Scientist: One tyrosine stands out on this target: an aromatic ring on a strand, with methionine, threonine and asparagine close by. What surrounds it, and what does a binder put against it? The target is an adhesin from Photorhabdus, possibly just one domain of it, and the binder is an 84-residue miniprotein.
Target sequence: MRKLILLILLPFFAFANNGAKRDKNMNISIVDGEYSCKVRSAPDGGGAFNELNNQPIIGNAILNIFGDGSQKKIKIDIPDVNNTFEFSAPLKEKNSLMISYVMAGKESMSVVMATEQYGINVLLMRKSLDDGVNIVLTNCLLNKSGDSAKSR
Starting binder sequence: MLKLIPVDDVKDRALRALVFQSLMVIALDAVKRFRKKPDKKEWRIKYRFEVQGQPFLAVVDLERDDDGNIEADVTLYDATGVPQ

Computed backbone of the complex, before any changes:
Amino acid sequence: MRKLILLILLPFFAFANNGAKRDKNMNISIVDGEYSCKVRSAPDGGGAFNELNNQPIIGNAILNIFGDGSQKKIKIDIPDVNNTFEFSAPLKEKNSLMISYVMAGKESMSVVMATEQYGINVLLMRKSLDDGVNIVLTNCLLNKSGDSAKSR
Amino acid sequence: MLKLIPVDDVKDRALRALVFQSLMVIALDAVKRFRKKPDKKEWRIKYRFEVQGQPFLAVVDLERDDDGNIEADVTLYDATGVPQ
Repeated sequence: MRKLILLILLPFFAFANNGAKRDKNMNISIVDGEYSCKVRSAPDGGGAFNELNNQPIIGNAILNIFGDGSQKKIKIDIPDVNNTFEFSAPLKEKNSLMISYVMAGKESMSVVMATEQYGINVLLMRKSLDDGVNIVLTNCLLNKSGDSAKSR
Repeated sequence: MLKLIPVDDVKDRALRALVFQSLMVIALDAVKRFRKKPDKKEWRIKYRFEVQGQPFLAVVDLERDDDGNIEADVTLYDATGVPQ
């Protein structure tokens, strides 16, 4: 009973998804739309990342992903720190078993990575050569299934 | 000898999570190194690493576009039995 929790309401959670899909050719794609993500602290350097999901959650972010012709664009709003970030990268077709983008913004850049299992993860870093990763977005879930929810 | 592995196909759940996290750190490190070389148009950096005693190779292919934007492509290989 107590574990019911419900992982719980899984039938109802069939509406929640991480928006990353692996097709028949094993290529990963990301659904355009709005996502709710957790924001976690991220120390500098490599070793501290080996248990990313155990890093403290320090906030929430709204991640918007959209295509614009030959560009993949994202917008990240982190209300708790009153910050908005915008990034873009060229959209390139490849046989990718994992999506990765390095996306540039005005004062920062991001590494966007996705697999079907872990969905979208974003490492946010400043453009300074000496700065490390300050925060990371994890546990991104698609809020608006814009594509499949539309009546056609 | 090297066998390409999609991260999603790493069978052990704990190993898969650690490998994915390692690739994020590797991509970040590769980008930082490439930013320090602004005249370099492309670079392939290889990262050998182990997770729970199992050896892997990450290959990061970096390029810089005409506007100076960096693109990275990360490929993962099982490096079992492969000397580097």

Colleague: That tyrosine is Y118. In the starting model, the binder's first helix lies across the target's strands, and its F20 sits against Y118, M113, T115 and N121. Nearby, the binder's D8, in a loop, bonds to T115. Farther off, E63 and E71 on the binder's strands pair with the target's K92. Keep in mind that the structures and the effects on binding all come from a prediction model; they are reasonable guesses, not measurements.

Scientist: Take the first design, with three edits on the helix: R to T at position 16, M to S at position 24 and K to G at position 32. R16 lies against the target's Q117 and Y118, M24 against M113, N121 and L123, and K32 against M125, with a hydrogen bond to the backbone of D131. What happens?

Colleague: Together they are predicted to be harmful, so the incumbent stays as it is. The model offers no reliable placement for the new side chains. All three are smaller than the ones they replace, which probably costs contact, but the edits can't be judged separately.

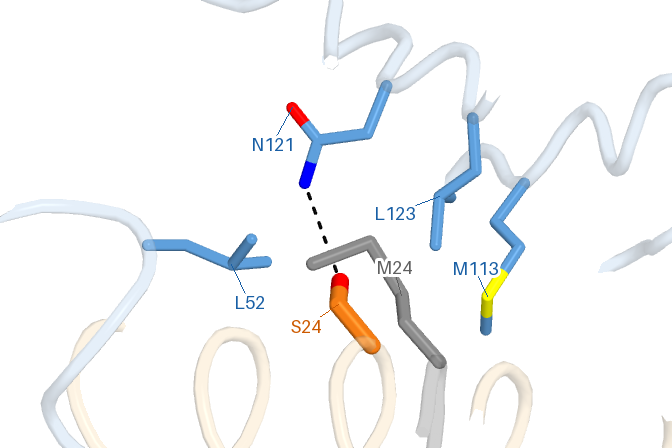
Close-up of M to S at position 24, with the old side chain in gray, the new one in orange and the target's L52, M113, N121 and L123 in blue. These views use one predicted model apiece and draw its polar contacts as dashes; only those that persist from model to model count as bonds in the text.

Scientist: Next, a single edit on a strand: E to S at position 71. E71 forms a salt bridge with the target's K92. Does the incumbent need it?

Colleague: Apparently not. The edit is predicted to be helpful, and S71 is carried forward. The serine has no lasting contact with the target, so the contacts don't explain the gain. They show only that this charge pair is dispensable here.

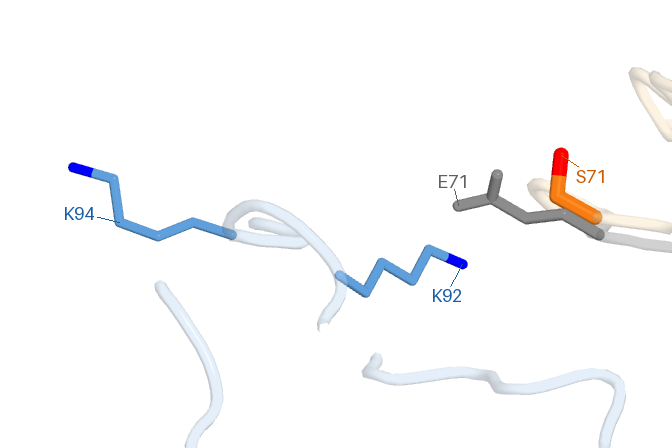
Close-up of E to S at position 71, with the target's K92 and K94.

Scientist: Two helix positions now: Q to M at position 21 and R to Q at position 35. Q21 touches the target's F49, E51 and L52 and hydrogen-bonds to the backbone of E51 and L52. R35 lies on M109 and K127 and bonds to K127's backbone. How does the pair do?

Colleague: This design is predicted to be strongly harmful, and both edits are dropped. No trustworthy pose comes out, so there are no new contacts to compare. Methionine can't hydrogen-bond through its side chain as glutamine does, which may matter, but the change at position 35 could be just as responsible.

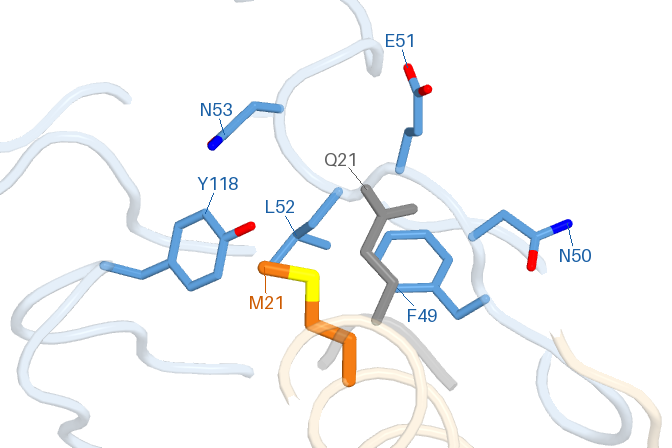
Close-up of Q to M at position 21, with the target's F49, N50, E51, L52, N53 and Y118.

Scientist: The same two positions come up again with different residues, plus a third: Q to N at position 21, R to D at position 35, and L to M at position 28, where the leucine rests on the target's M125.

Colleague: As a set, these are predicted to be helpful, and all three join the incumbent. M28 now reaches M109, S110, V111, L123 and M125. D35 keeps M109 and forms a salt bridge with K127, while N21 touches L52 and hydrogen-bonds to N53. A likely reason is charge: an acid suits K127 better than the old arginine did. Still, the gain belongs to the set.

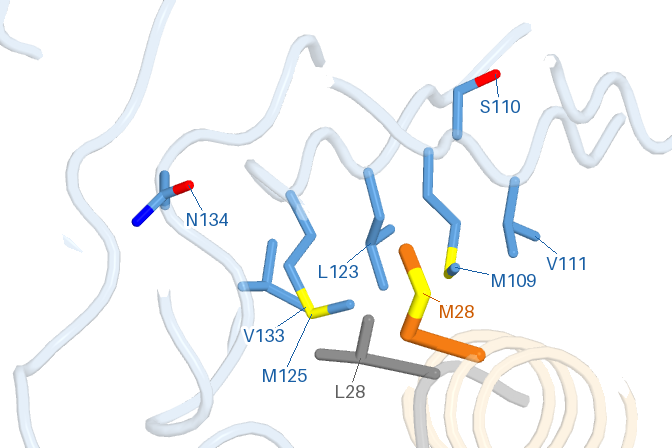
Close-up of L to M at position 28, with the target's M109, S110, V111, L123, M125, V133 and N134.

Scientist: So N21 has a hydrogen bond to N53 and contact with L52. What if it goes from N to G at position 21, with nothing else changed?

Colleague: The edit is predicted to be harmless, no better and no worse, so the incumbent keeps N21. Glycine only grazes the target's A48. Meanwhile the binder's A17 picks up E51 and F20 picks up L52, which perhaps makes up for the missing side chain.

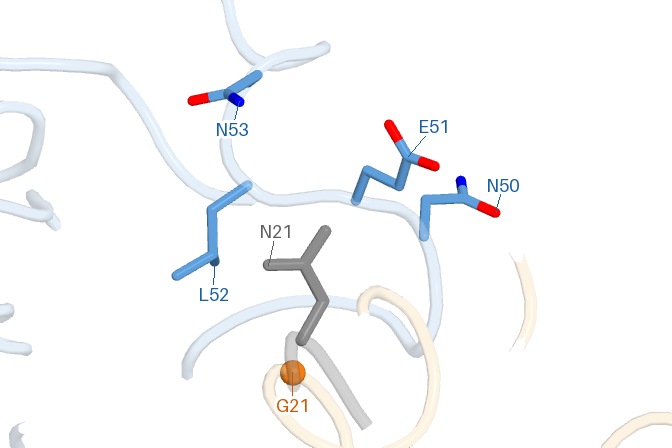
Close-up of N to G at position 21, with the target's N50, E51, L52 and N53.

Scientist: Three edits next: D to E at position 8, F to S at position 20 and V to A at position 31. D8 hydrogen-bonds to T115 and to the backbone of E116 and Q117, though it sits near E116's like charge. F20 covers M113, T115, Y118 and N121, and V31 touches M109.

Colleague: Strongly harmful, by the prediction, and none is kept. E8 swings its charge to R22, which D9 no longer pairs with. S20 touches only Y118, and A31 meets V102. Serine is probably too small and polar to replace a phenyl ring, but the trial doesn't separate that from the other two edits.

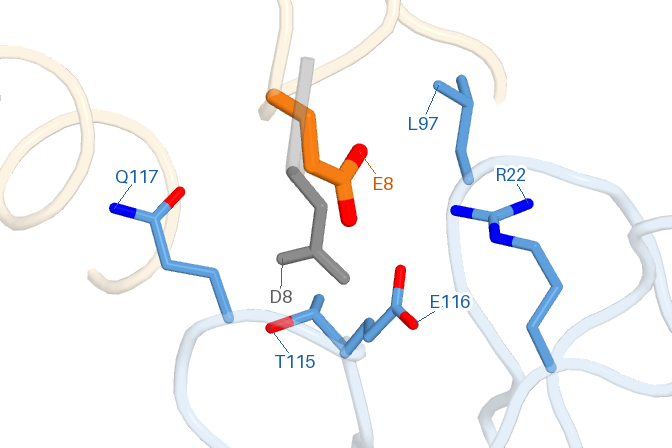
Close-up of D to E at position 8, with the target's R22, L97, T115, E116 and Q117.

Scientist: Now V to S at position 7, in the loop, and I to W at position 70, on a strand. V7 sits on T115, and I70 makes only slight contact with M103.

Colleague: That design is predicted to be strongly harmful too, and the incumbent is unchanged. The model is unsure where the binder goes, so the contacts can't say why. Tryptophan is much bulkier than isoleucine and may not fit, but the serine came along with it.

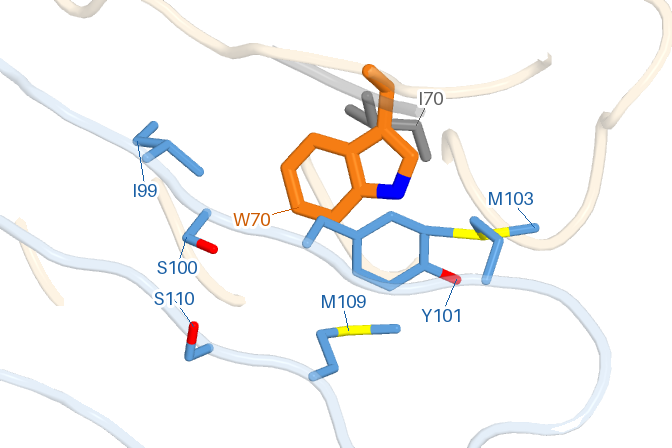
Close-up of I to W at position 70, laid onto the earlier design's pose, with the target's I99, S100, Y101, M103, M109 and S110.

Scientist: What about A to L at position 17 with D to Y at position 73? A17 contributes a hydrogen bond from its own backbone to Y118, and D73 lies loosely near K92, K94 and N95.

Colleague: The pair is predicted to be harmful and goes no further. L17 keeps the backbone bond and adds side-chain contact with Y118, while Y73 settles on K92. On contacts alone this looks fine, so they don't explain the loss. One possibility is that D73's negative charge is useful near those lysines.

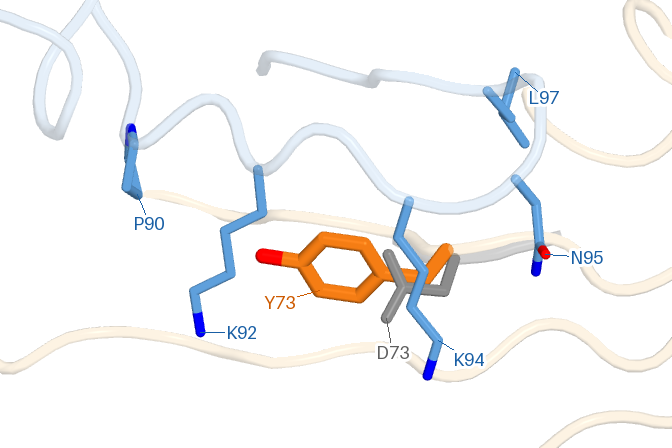
Close-up of D to Y at position 73, with the target's P90, K92, K94, N95 and L97.

Scientist: Another three: L to V at position 4, N to R at position 21 and A to L at position 72. L4 brushes M26, N21 has its L52 and N53 contacts, and A72's backbone bonds to K92.

Colleague: The outcome is level: predicted to be harmless, with nothing carried forward. The pose shifts. V4 loses steady contact; R21 still reaches L52 and N53, though near the binder's own R40; and L72 adds V102, with backbone bonds to K92 and S100. Contacts lost at P6, V7 and F20 may offset those gains.

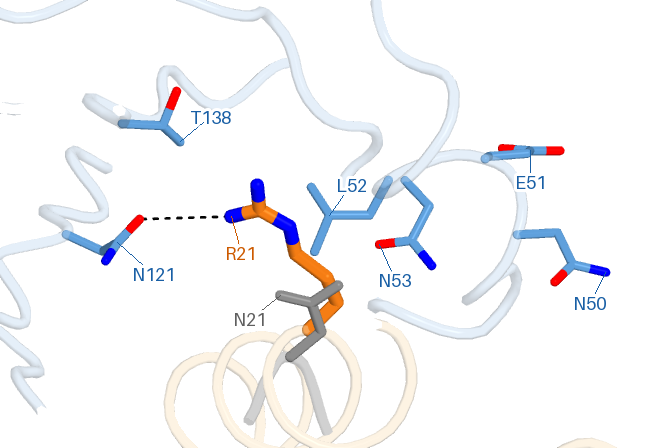
Close-up of N to R at position 21, with the target's N50, E51, L52, N53, N121 and T138.

Scientist: Back to the loop, with D to W at position 8, and L to M at position 23 on the helix. D8 still has its bonds to T115 and to the backbone of E116 and Q117. L23 lightly touches M113.

Colleague: Both are rejected, since the design is predicted to be strongly harmful. Again the model gives no dependable pose. Tryptophan is large and lacks the acid group behind D8's hydrogen bonds, which probably hurts, though the edit at position 23 can't be ruled out.

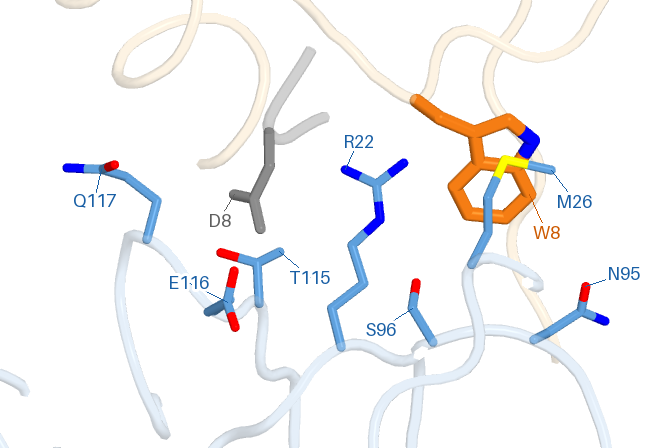
Close-up of D to W at position 8, laid onto the earlier design's pose, with the target's R22, M26, N95, S96, T115, E116 and Q117.

Scientist: Here is a clean test beside Y118: F to Y at position 20, alone. The two rings differ by one hydroxyl, and F20 rests on M113, T115, Y118 and N121.

Colleague: Even that small step is predicted to be harmful, so F20 stays. Y20 keeps every one of those neighbors and gains a hydrogen bond to N121. The likeliest cost is the polar hydroxyl, in a spot where a greasy ring already fits, and the new bond doesn't seem to repay it.

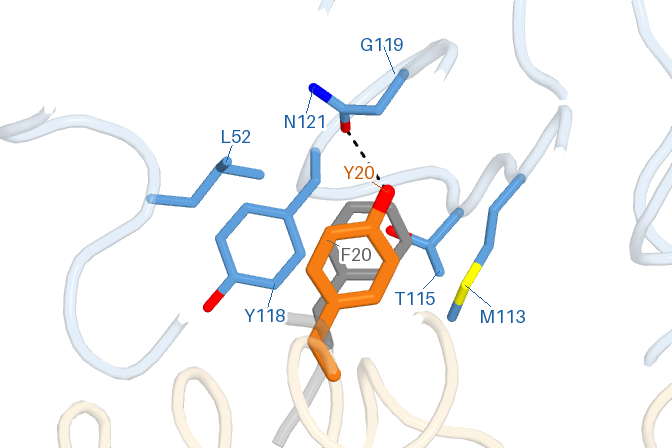
Close-up of F to Y at position 20, with the target's L52, M113, T115, Y118, G119 and N121.

Scientist: One helix turn earlier, R to Y at position 16, together with D to N at position 73. R16 lies on Q117 and Y118 and hydrogen-bonds to Y118; D73 is still loosely near K92, K94 and N95.

Colleague: Predicted to be strongly harmful, and neither edit is kept. The pose shifts. Y16 lands on L52, M113, T115, Y118 and N121, largely F20's territory, and N73 touches K92. In exchange, D8 loses its bond to T115, D9 its salt bridge with R22, and A17 its backbone bond to Y118. The bulky tyrosine may be what disturbs the fit, but N73 is there as well.

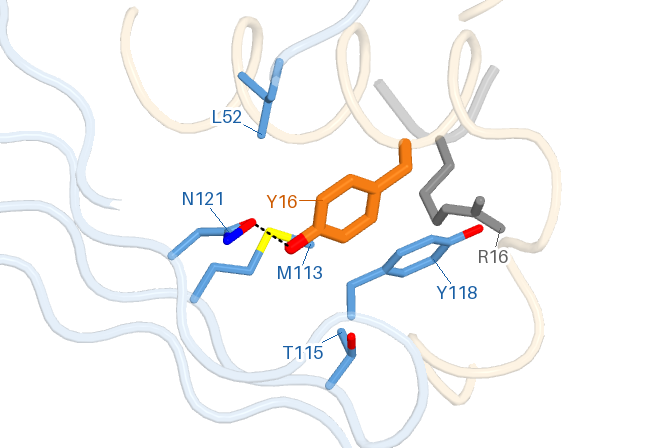
Close-up of R to Y at position 16, the old binder laid onto the new pose, with the target's L52, M113, T115, Y118 and N121.

Scientist: Then F to I at position 20, V to T at position 31 and I to L at position 70. F20 has its usual neighbors around Y118, V31 touches M109, and I70 barely meets M103.

Colleague: This trio is predicted to be strongly harmful, and the incumbent holds. No reliable pose emerges. Isoleucine is greasy but not aromatic, so losing the ring is a reasonable suspect, and no more than that with three edits at once.

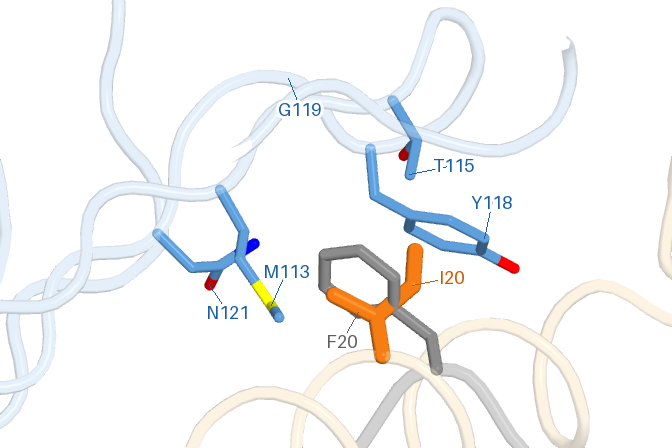
Close-up of F to I at position 20, with the target's M113, T115, Y118, G119 and N121.

Scientist: Two alanines grow larger: A to L at position 27, where the alanine lies on V111, and A to W at position 72, whose backbone bonds to K92.

Colleague: Also predicted to be strongly harmful, and both alanines remain. The model can't place this design with confidence. Crowding is the probable cause, since both new side chains are much bigger. Leucine at position 72 was tolerated in an earlier set, so the tryptophan's size or the leucine at position 27 may be to blame.

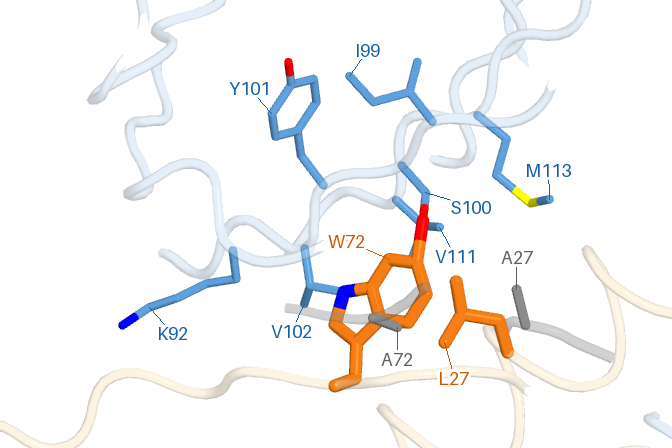
Close-up of A to W at position 72 and A to L at position 27, with the target's K92, I99, S100, Y101, V102, V111 and M113.

Scientist: A single edit again: L to K at position 18, on the helix. L18 only skims N50. Does a charge matter there?

Colleague: Hardly. The edit is predicted to be harmless, and the incumbent keeps L18. K18 skims N50 and E51, and N21 gains a hydrogen bond to N50's backbone. With so little contact before or after, this position probably asks for little.

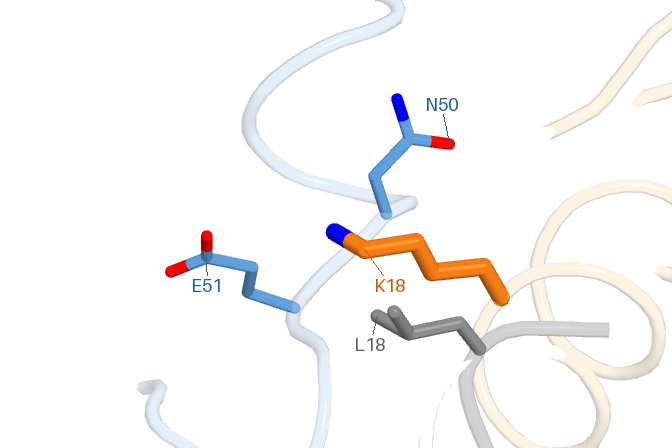
Close-up of L to K at position 18, with the target's N50 and E51.

Scientist: Next, A to Q at position 17 and V to G at position 31. A17 has its backbone bond to Y118, and V31 touches M109.

Colleague: The pair is predicted to be helpful, and both edits are carried forward. Q17 keeps the backbone bond while its side chain lies on N53 and Y118. G31 only grazes V102 and M109. D8 gains contact with T115 and N21 with N50, although P6, V7 and D9 each lose a contact. The longer, polar glutamine plausibly suits N53, but nothing isolates it from the glycine.

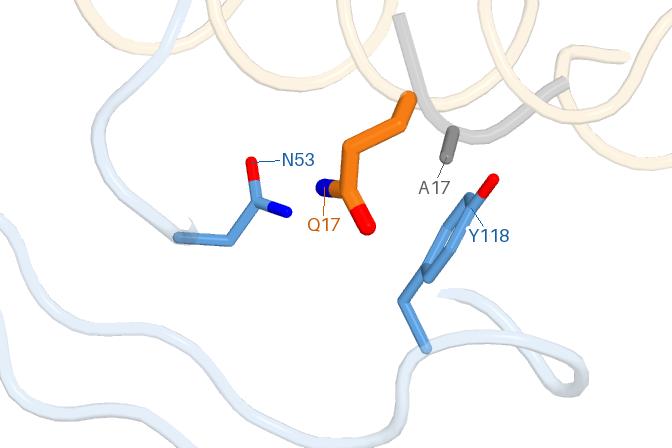
Close-up of A to Q at position 17, with the target's N53 and Y118.

Scientist: Starting from that: Q to M at position 17, V to S at position 25 and D to P at position 65. Q17 has N53 and Y118, V25 sits on F49, and D65, on a strand, sits on P90.

Colleague: The set is predicted to be harmful and is dropped. Oddly, M17, S25 and P65 all keep their predecessors' contacts, and the binder's D67 even bonds to the target's Q71. N21 does lose its bond to N50's backbone. The contacts don't account for the result with any certainty.

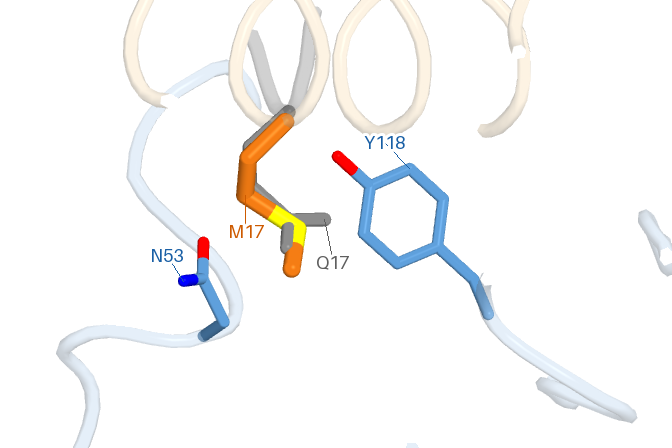
Close-up of Q to M at position 17, with the target's N53 and Y118.

Scientist: Three more: D to G at position 8, F to L at position 20 and D to L at position 65. D8 and F20 hold their places around T115 and Y118, and D65 is on P90.

Colleague: Strongly harmful, the model predicts, and nothing is kept. G8 has no lasting contact, L20 keeps only Y118, and L65 stays on P90. The pose shifts, and Q17 loses N53 and its backbone bond to Y118. Glycine has no side chain to replace D8's bonds, and leucine has no ring; either could contribute.

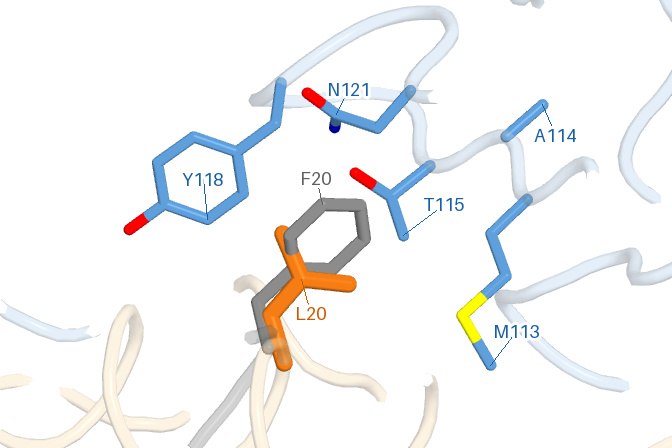
Close-up of F to L at position 20, with the target's M113, A114, T115, Y118 and N121.

Scientist: Last, V to R at position 74, on a strand and by itself. V74 rests on M98.

Colleague: That one edit is predicted to be strongly harmful, so the incumbent stands. R74 hydrogen-bonds to S100 but gives up M98. The pose shifts, and N21 and S22 lose contacts with N50 and N53. A long, charged side chain is probably a poor swap for a small greasy one beside a methionine.

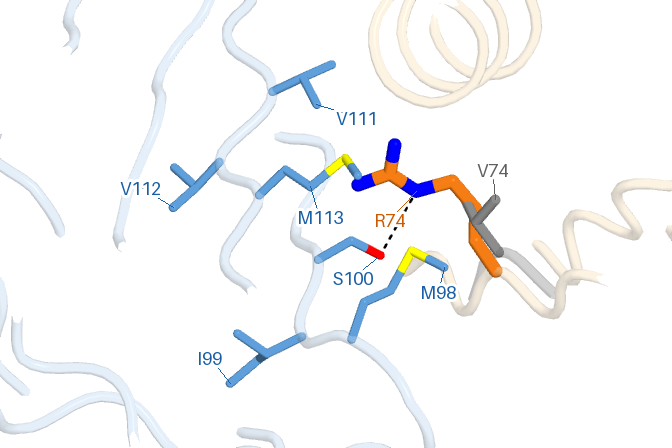
Close-up of V to R at position 74, with the target's M98, I99, S100, V111, V112 and M113.

Scientist: Where does that leave the incumbent?

Colleague: It ends as the best design, with Q17, N21, M28, G31, D35 and S71 in place of the starting residues. Its binding is predicted to be far better than the starting design's, and the model is confident of the interface.
Final binder sequence: MLKLIPVDDVKDRALRQLVFNSLMVIAMDAGKRFDKKPDKKEWRIKYRFEVQGQPFLAVVDLERDDDGNISADVTLYDATGVPQ

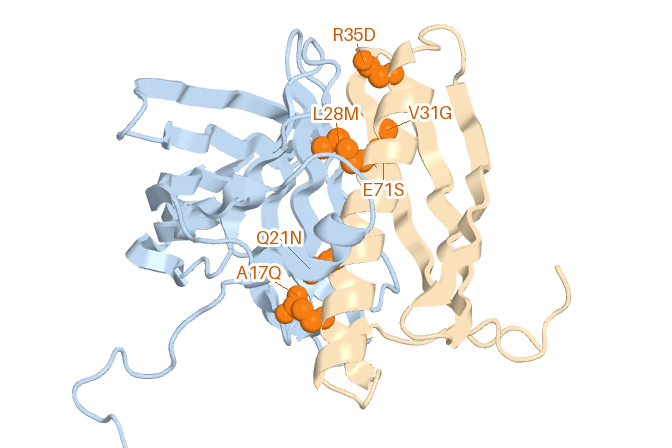
The whole final complex, target in pale blue and binder in pale orange, with the side chains that differ from the start shown as orange spheres.

Scientist: So what does this target want from a binder?

Colleague: The predictions favor a greasy helix face with polar contacts at its edges. Beside Y118, M113, T115 and N121, they favor phenylalanine at position 20. Every replacement there is predicted to be harmful, though only tyrosine was tried alone. At position 8 they favor aspartate, bonding to T115 and to the backbone of E116 and Q117; glutamate, tryptophan and glycine all do badly, always alongside other edits. R16, on Y118, also looks worth keeping, with the same caution.

Farther along the helix, methionine at position 28 suits the patch of M109, V111, L123 and M125, and an acid at position 35 suits K127. Those two arrived together with N21, so their shares are unknown. Q17 goes well with N53 and Y118, but its gain is shared with G31. On the strand, position 74 wants something small and greasy against M98.

Some places are forgiving. Position 18 accepts lysine, position 21 accepts glycine, and position 71 does better without its salt bridge to K92.

As for what to avoid, the clearest warnings come from the single edits: a hydroxyl on the ring at position 20, and a long charged side chain at position 74. Less certain, because the edits were combined, are bulky residues at positions 70 and 72 and the loss of D8's acid group. An added hydrogen bond isn't enough by itself: Y20 and R74 each gain one, and both are still predicted to be harmful.